A patch of protein that mixes oily side chains with bare backbone sets a binder two chemical tasks: cover the hydrocarbon, and find partners for the polar groups that lose their water along the way. The patch here belongs to a DUF4286 family protein from Betaproteobacteria, possibly one domain of it, and spans helix, strand and loop. The binder is a nanobody. Every structure and binding effect described here comes from computation, with nothing measured.

Target: MKKFNFVVWSNPQPGTEEEYNAWYTNQHLADVLKVPGFVAAQRFKLAQAESALPGRYLAIYEMETDDPEAALAELFRRSGTAEMPLNAALDMNTISTALFAAITDKVAGGATTDLVSTKTSR

Starting nanobody: QVQLQESGGGLVQAGGSLRLSCAASGSISSINLMGWYRQAPGKQRELVAVIFPDLGLYADSVKGRFTISRDNAKNTVYLQMDSLRPEDTAVYYCNATVGFENRLDYWGQGTQVTVSS

Here is the predicted structure of the unmutated complex.
């Protein structure tokens, strides 16, 4: 299967940050991970005082699928229904999204190949 | 309530291009998905393209020929239709989904696209 990241920038409505974060973390991530092809999720908050980025919050969804458009179509079909309720604290007008295809495997920091063990087959 | 106003339909020769527009008005702050559907005579309405909010998804029959885009400042979604074929002849409907938990669909009145061979 192919690997992708679906990336979502978003903001809470003014004055609703706690409600927005509680819904997103405690309910929404799980609802998205029920969609076939979505395998992991992590949320981030902007750690800098200023940014030209579209939002103060970021969600990264890891996807494993041979058809990412079909997986996203199913996500969009569920969004705003009882299967995937949204919260009114989410500012719909400031959401931005992007889909990225993996072009490498994950490369871990500090990992090394055994210096005395290499593949010698020809 | 959300009102959708389509424009841009018409008659075009095969291989030609059209650009459809759909302007949304009313209670638009909770729109989460906009898109285009089409219905040819004697056929069921079918999805053409949707946009959320920056990512467009397309039916296989139109990929590489049609492009959906959105102007958030104008609350308007566009469908650029290139390399048109007679099989694209249909009434094209704009759709918007609204709501957080009990999602509602709103539809435009439709605009006719006719592609002559």

Numbering runs sequentially along each chain, without an antibody scheme. Swaps are always in the nanobody, and the residues they touch are the target's. Each variant is compared with the working design, the best one so far.

What do N32F and F100Y do to the starting nanobody? N32 in CDR1 rests on target M92, while F100 in CDR3 lies against L86, N87, A88 and M92 and pairs backbones with L86. The combination is predicted to be beneficial and becomes the working design. F32 extends to target S79 and L86, and Y100 adds packing and a backbone hydrogen bond at L90. Wider nonpolar coverage and the new hydroxyl may both help.

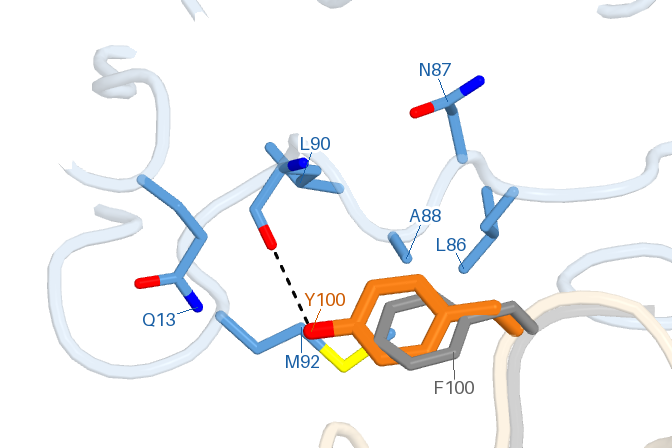
F100Y beside target L86, N87, A88, L90 and M92, with the old side chain gray, the new one orange and the target blue. Dashes in these pictures mark polar contacts in a single prediction; a bond that most other predictions lack is treated as absent in the text.

How do F52Y, L55A, G99P and Y100R fare together? In CDR2, F52 covers target F76, I95 and T97, and L55 meets F6. G99 grazes the loop that Y100 occupies. The set is expected to reduce affinity sharply, and no reliable binding geometry emerges. Shrinking a leucine, stiffening CDR3 and replacing a ring with a charge are all possible causes.

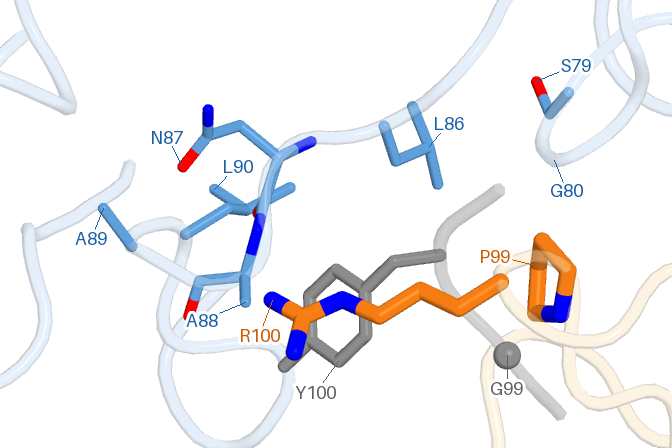
Y100R and G99P laid onto the earlier pose, near target G80, L86, A88 and L90.

What about L57T with Y100S? L57 in CDR2 sits on the target helix at E69, L72, A73 and F76, and Y100 spans the loop from L86 to M92. This variant is predicted to be deleterious. Both replacements only brush the target, probably because small polar side chains cannot fill the space left behind.

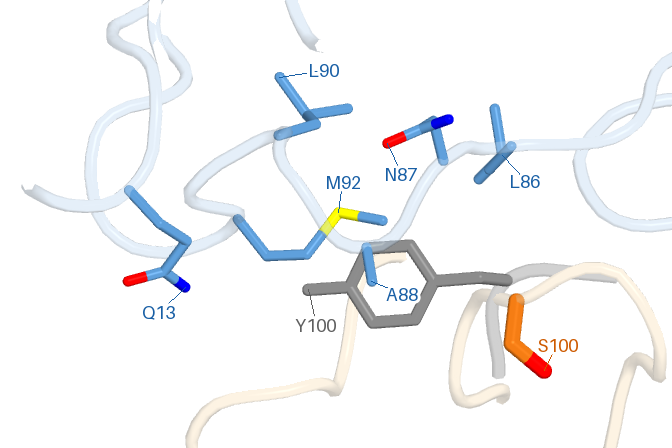
Y100S near target L86, N87, A88, L90 and M92.

What follows from S29E, F32L, D54H and G99R? S29 and G99 lie at the margins, F32 contacts target S79, L86 and M92, and D54 hydrogen-bonds to S96. Predicted affinity falls steeply, and the complex cannot be placed with confidence. With a ring removed and several charges changed, no single swap can be blamed.

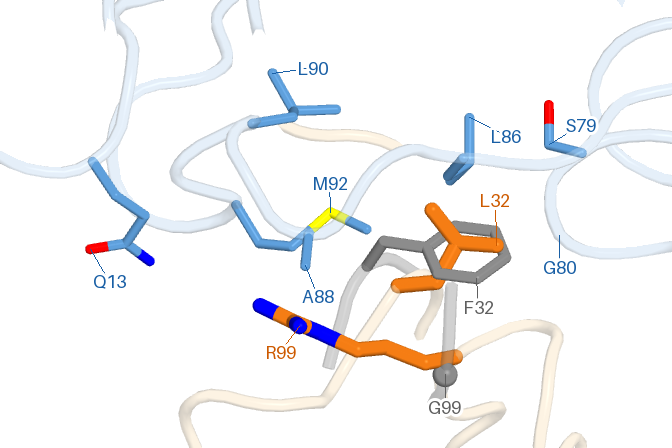
F32L and G99R near target S79, G80, L86 and M92.

Where do I28T, P53A, E101Y and N102E lead? I28 and N102 skim target N93 and G80 respectively, P53 touches I95, and E101 rests on P85. The group is expected to enhance affinity, and all four swaps are carried forward. Y101 packs against target A82 and P85 and pairs backbones with A82. A53 keeps I95, T28 and E102 touch little, and D54 now hydrogen-bonds to target T97, although the backbone bonds from F52 to T97 and Y100 to L90 lapse. A ring plausibly suits proline better than a carboxylate does, but its share of the gain is unknown.

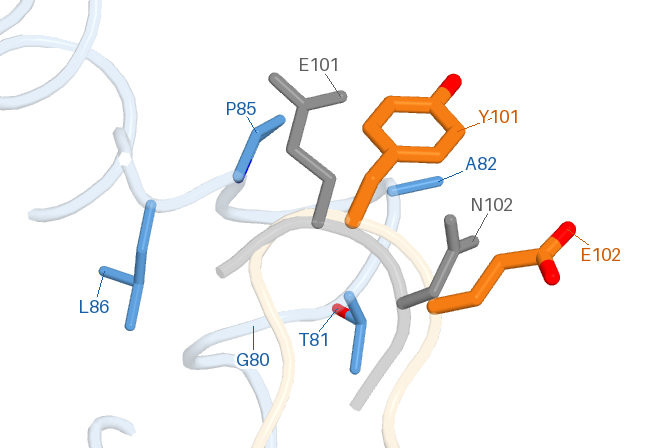
E101Y and N102E beside target G80, T81, A82 and P85.

What happens with D54L and E102H? D54 bonds to the side chain and backbone of target T97, whereas E102 hardly reaches G80. The pair is predicted to be deleterious. H102 stays peripheral and L54 only grazes T97, so the likely cost is a side chain that cannot hydrogen-bond to the strand.

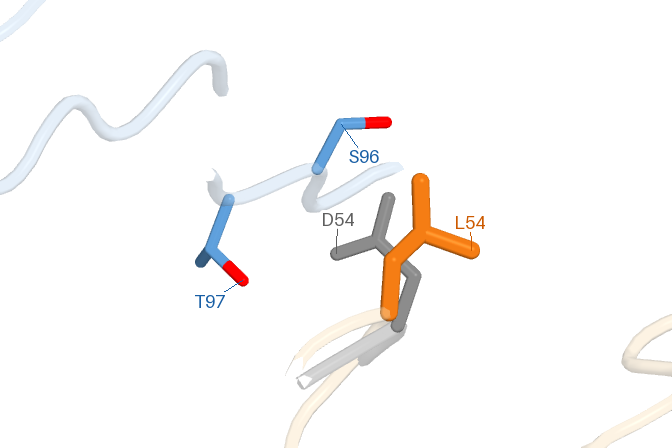
D54L next to target S96 and T97.

How does the complex respond to L57Q and Y101F? L57 lies on the helix around target L72 and F76, and Y101 on A82 and P85. A large drop in affinity is expected. The nanobody adopts a different pose, with Q57 bonding to target Q13 and the backbone of A88, L90 and M92, and F101 meeting L72 and L99. A polar amide may fit the helix poorly, and new hydrogen bonds elsewhere need not compensate.

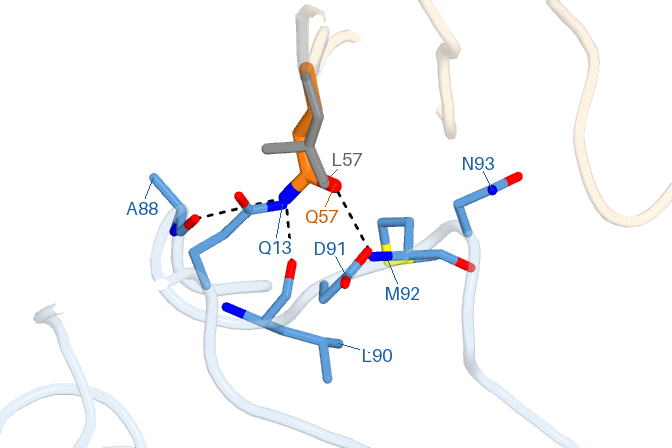
L57Q with the old binder laid onto the new pose, near target Q13, A88, L90 and M92.

And D54T with E102L? Again, D54 engages target T97 and E102 sits at the edge of G80. These swaps are predicted to be strongly deleterious. T54 keeps the bond to the backbone of T97 but loses the one to its side chain, L102 touches little, and Y101 unpairs from target A82. Threonine may lack the right reach, though the contacts do not explain why this fares worse than the leucine variant.

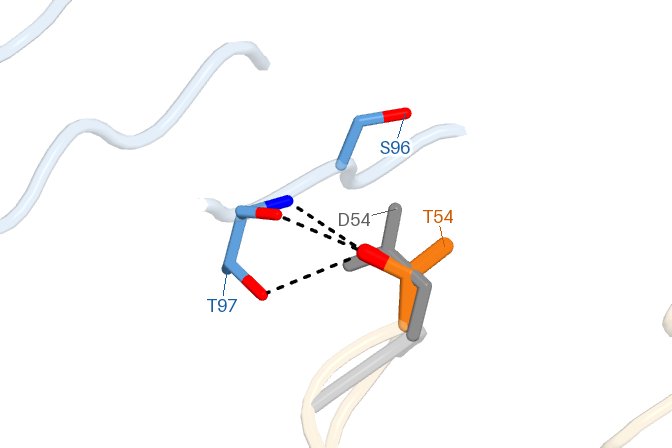
D54T next to target S96 and T97.

What is the effect of L33V and Y100F? L33 in CDR1 touches target F76, and Y100 lies along L86, N87, A88 and M92. Together they are expected to reduce affinity greatly. F100 keeps the tyrosine's contacts, while V33 no longer reaches the target steadily. That points to the shorter side chain at 33, although the missing hydroxyl could also matter.

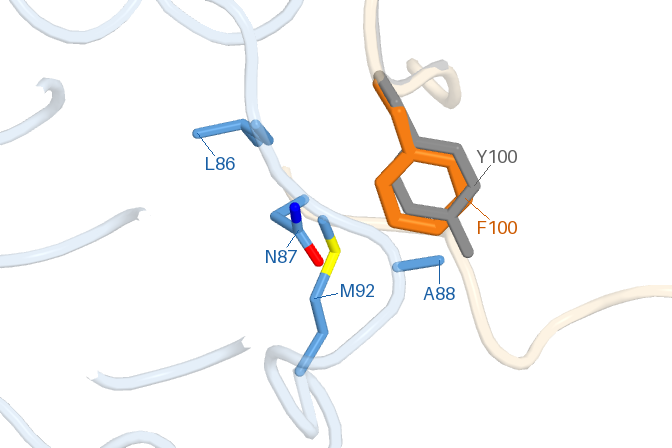
Y100F against target L86, N87, A88 and M92.

What comes of F52R and L55T? F52 bridges target F76, I95 and T97, and L55 contacts F6 and L72. The prediction is heavily deleterious, and the pose shifts. R52 bonds to the backbone of target F76, and both new residues move onto L86 and M92. Charged and polar side chains seem poor covers for the largely nonpolar surface between helix and strand.

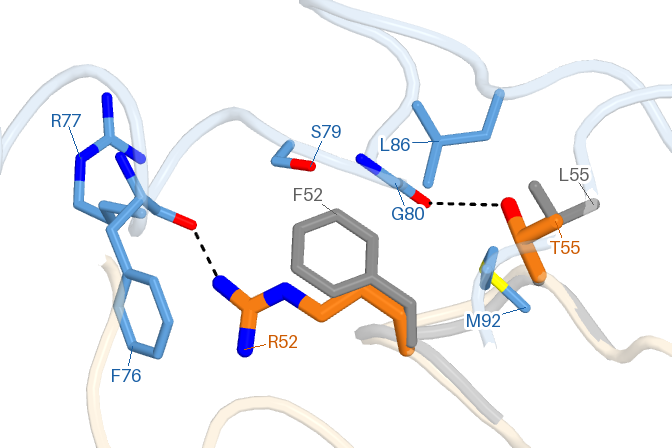
F52R and L55T with the old binder laid onto the new pose, near target F76, L86 and M92.

How do A53H and L55Y compare? A53 sits against target I95, and L55 against F6 and L72. Affinity is expected to fall a long way. H53 adds a bond to the backbone of target M92, and Y55 reaches F76 and L99 but leaves F6, while Y101 unpairs from A82. The larger rings may crowd CDR2 out of its close fit.

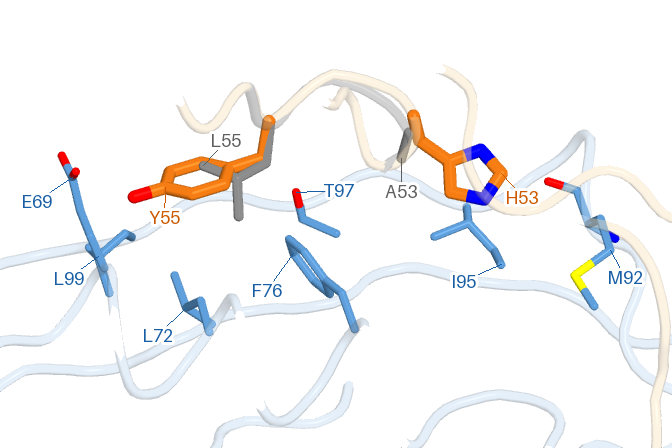
L55Y and A53H among target L72, F76, M92, I95 and L99.

What do S29L, T97V, V98Q and Y101K change? S29 brushes target M92, the nanobody's own T97 and V98 make no lasting contact, and Y101 engages A82 and P85. The result is predicted to be roughly neutral, and the working design stays. L29 and K101 only skim the target, and V97 and Q98 remain clear of it. The ring at 101 thus appears dispensable, unless the other swaps offset its loss.

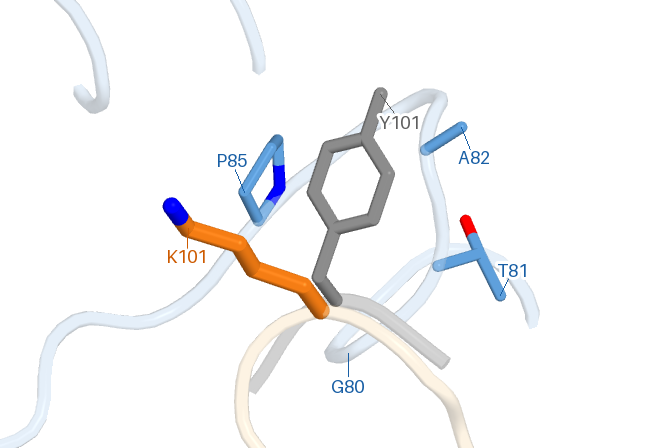
Y101K near target G80, T81, A82 and P85.

How about D54L, L55I, L57G and G99H? D54 bonds to target T97, L55 and L57 cover F6 and the helix, and G99 lies close to G80 and L86. This set is predicted to be severely deleterious, leaving no trustworthy pose. It probably strips too much from CDR2, which gives up a polar side chain and its bulk at 57.

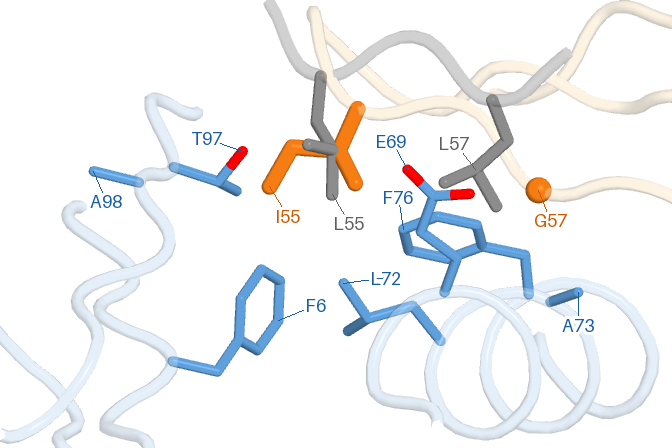
L55I and L57G near target F6, E69, L72, A73 and F76.

What happens when F32Y joins R103E? F32 nestles among target S79, G80, L86 and M92. R103 in CDR3 hydrogen-bonds to the backbone of F76, R77, S79 and G80. The pair is expected to reduce affinity drastically, and the model settles on no dependable arrangement. A carboxylate may be repelled by the carbonyls at the end of the helix, and a hydroxyl at 32 may be awkward to bury.

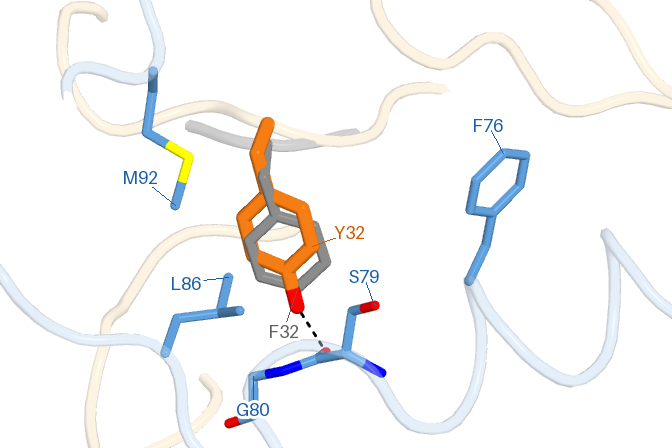
F32Y among target F76, S79, G80, L86 and M92.

What results from Y100L and R103V? Y100 covers the target loop out to M92, and R103 adds packing on R77 and T81 to its backbone bonds. The outcome is predicted to be strongly deleterious. L100 still pairs with target L86 but loses M92, and V103 touches only G80 and T81. F32 also leaves G80, and Y101 unpairs from A82. Both replacements may simply be too short.

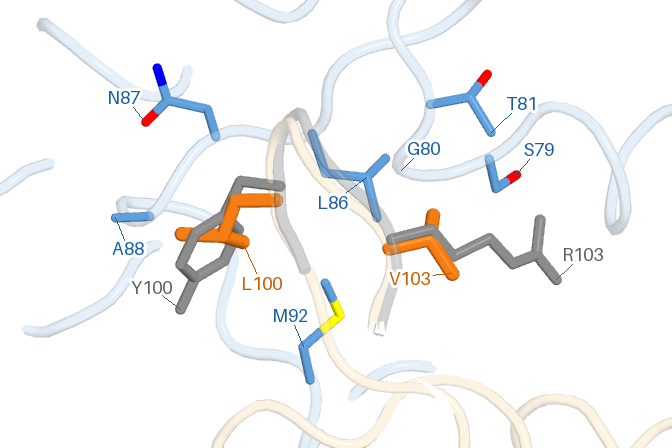
Y100L and R103V near target G80, T81, L86, A88 and M92.

Do S29N and F52Y make a difference? S29 is on the fringe near target M92, and F52 contacts F76, I95 and T97. They are predicted to be about neutral and are not kept. N29 gains a hydrogen bond to target N93, while Y52 retains F76 and T97 but loses I95. Small gains and losses may cancel, and tyrosine looks tolerable at 52.

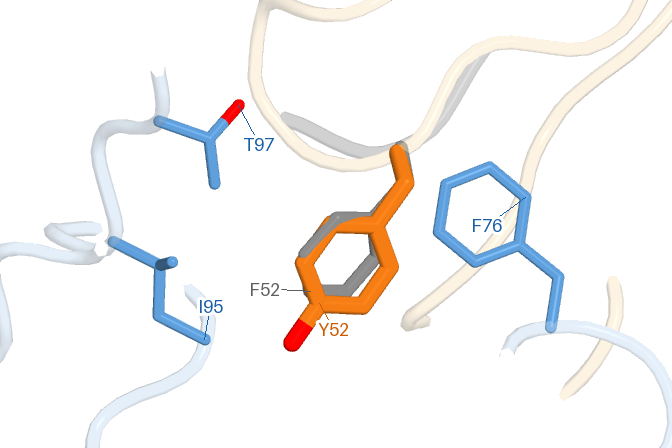
F52Y against target F76, I95 and T97.

What do D54N and R103M bring? D54 is hydrogen-bonded to target T97, and R103 to the backbone around the end of the helix. The pair is expected to enhance affinity and enters the working design. N54 preserves the bonds to T97, while M103 gives up arginine's bonds and packs on target G80 and L86. F32 now reaches F76 and Y100 regains L90, though L55 leaves L72 and Y101 unpairs from A82. Uncharged side chains may be cheaper to bury here, but neither swap is tested alone.

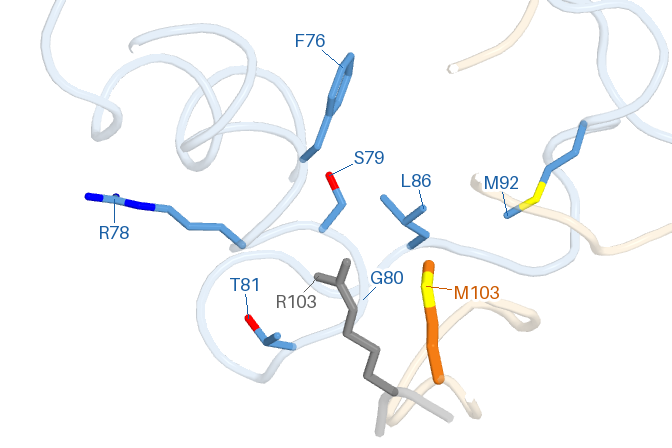
R103M among target F76, S79, G80, T81 and L86.

What is the response to F52Y, L57D, Y100F and Y101F? F52 and L57 share target F76, Y100 bonds to the backbone of L86 and L90, and Y101 lies on T81, A82 and P85. The variant is predicted to be highly deleterious, with no convincing pose. The likeliest cause is D57, which would put a negative charge on a mostly oily helix face beside target E69, though the ring swaps may contribute.

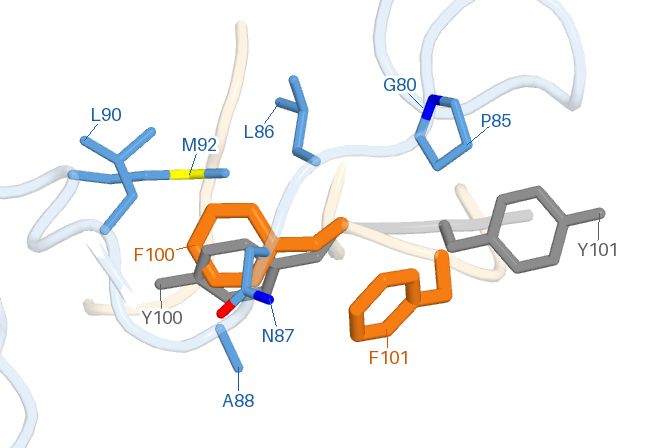
Y100F and Y101F laid onto the earlier pose, near target P85, L86, A88, L90 and M92.

The best design overall carries I28T, N32F, P53A, D54N, F100Y, E101Y, N102E and R103M. Its interface is modelled with confidence, and its predicted binding is far better than that of the start.

Final nanobody: QVQLQESGGGLVQAGGSLRLSCAASGSTSSIFLMGWYRQAPGKQRELVAVIFANLGLYADSVKGRFTISRDNAKNTVYLQMDSLRPEDTAVYYCNATVGYYEMLDYWGQGTQVTVSS

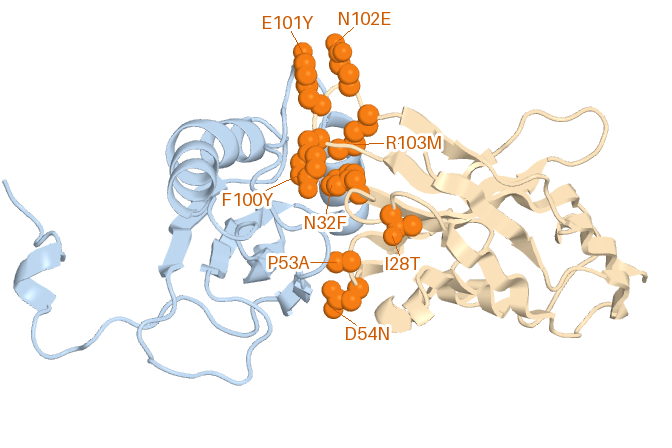
The final complex, with the target pale blue, the binder pale orange and side chains that differ from the start as orange spheres.

The predictions favor nonpolar cover around target F76, supplied by phenylalanines at nanobody positions 32 and 52 and leucines at 33, 55 and 57, with framework K63 forming a salt bridge to target E69. Along the target loop from L86 to M92, they favor tyrosine at 100, which packs broadly and hydrogen-bonds to the backbone. Position 54 does best with asparagine or aspartate facing target T97, beside a small residue at 53. Position 103 seems to need length, whether as arginine bonding to backbone or methionine packing on target L86. Positions 29 and 101 look more forgiving.

Since swaps always come in groups, the warnings are inferences. The predictions argue against shortening 33 or 100, putting small or polar residues at 55 and 57, crowding 53 and 55 with rings, and placing an acid at 57 or 103. New hydrogen bonds appear to be a poor trade when they cost the nonpolar fit.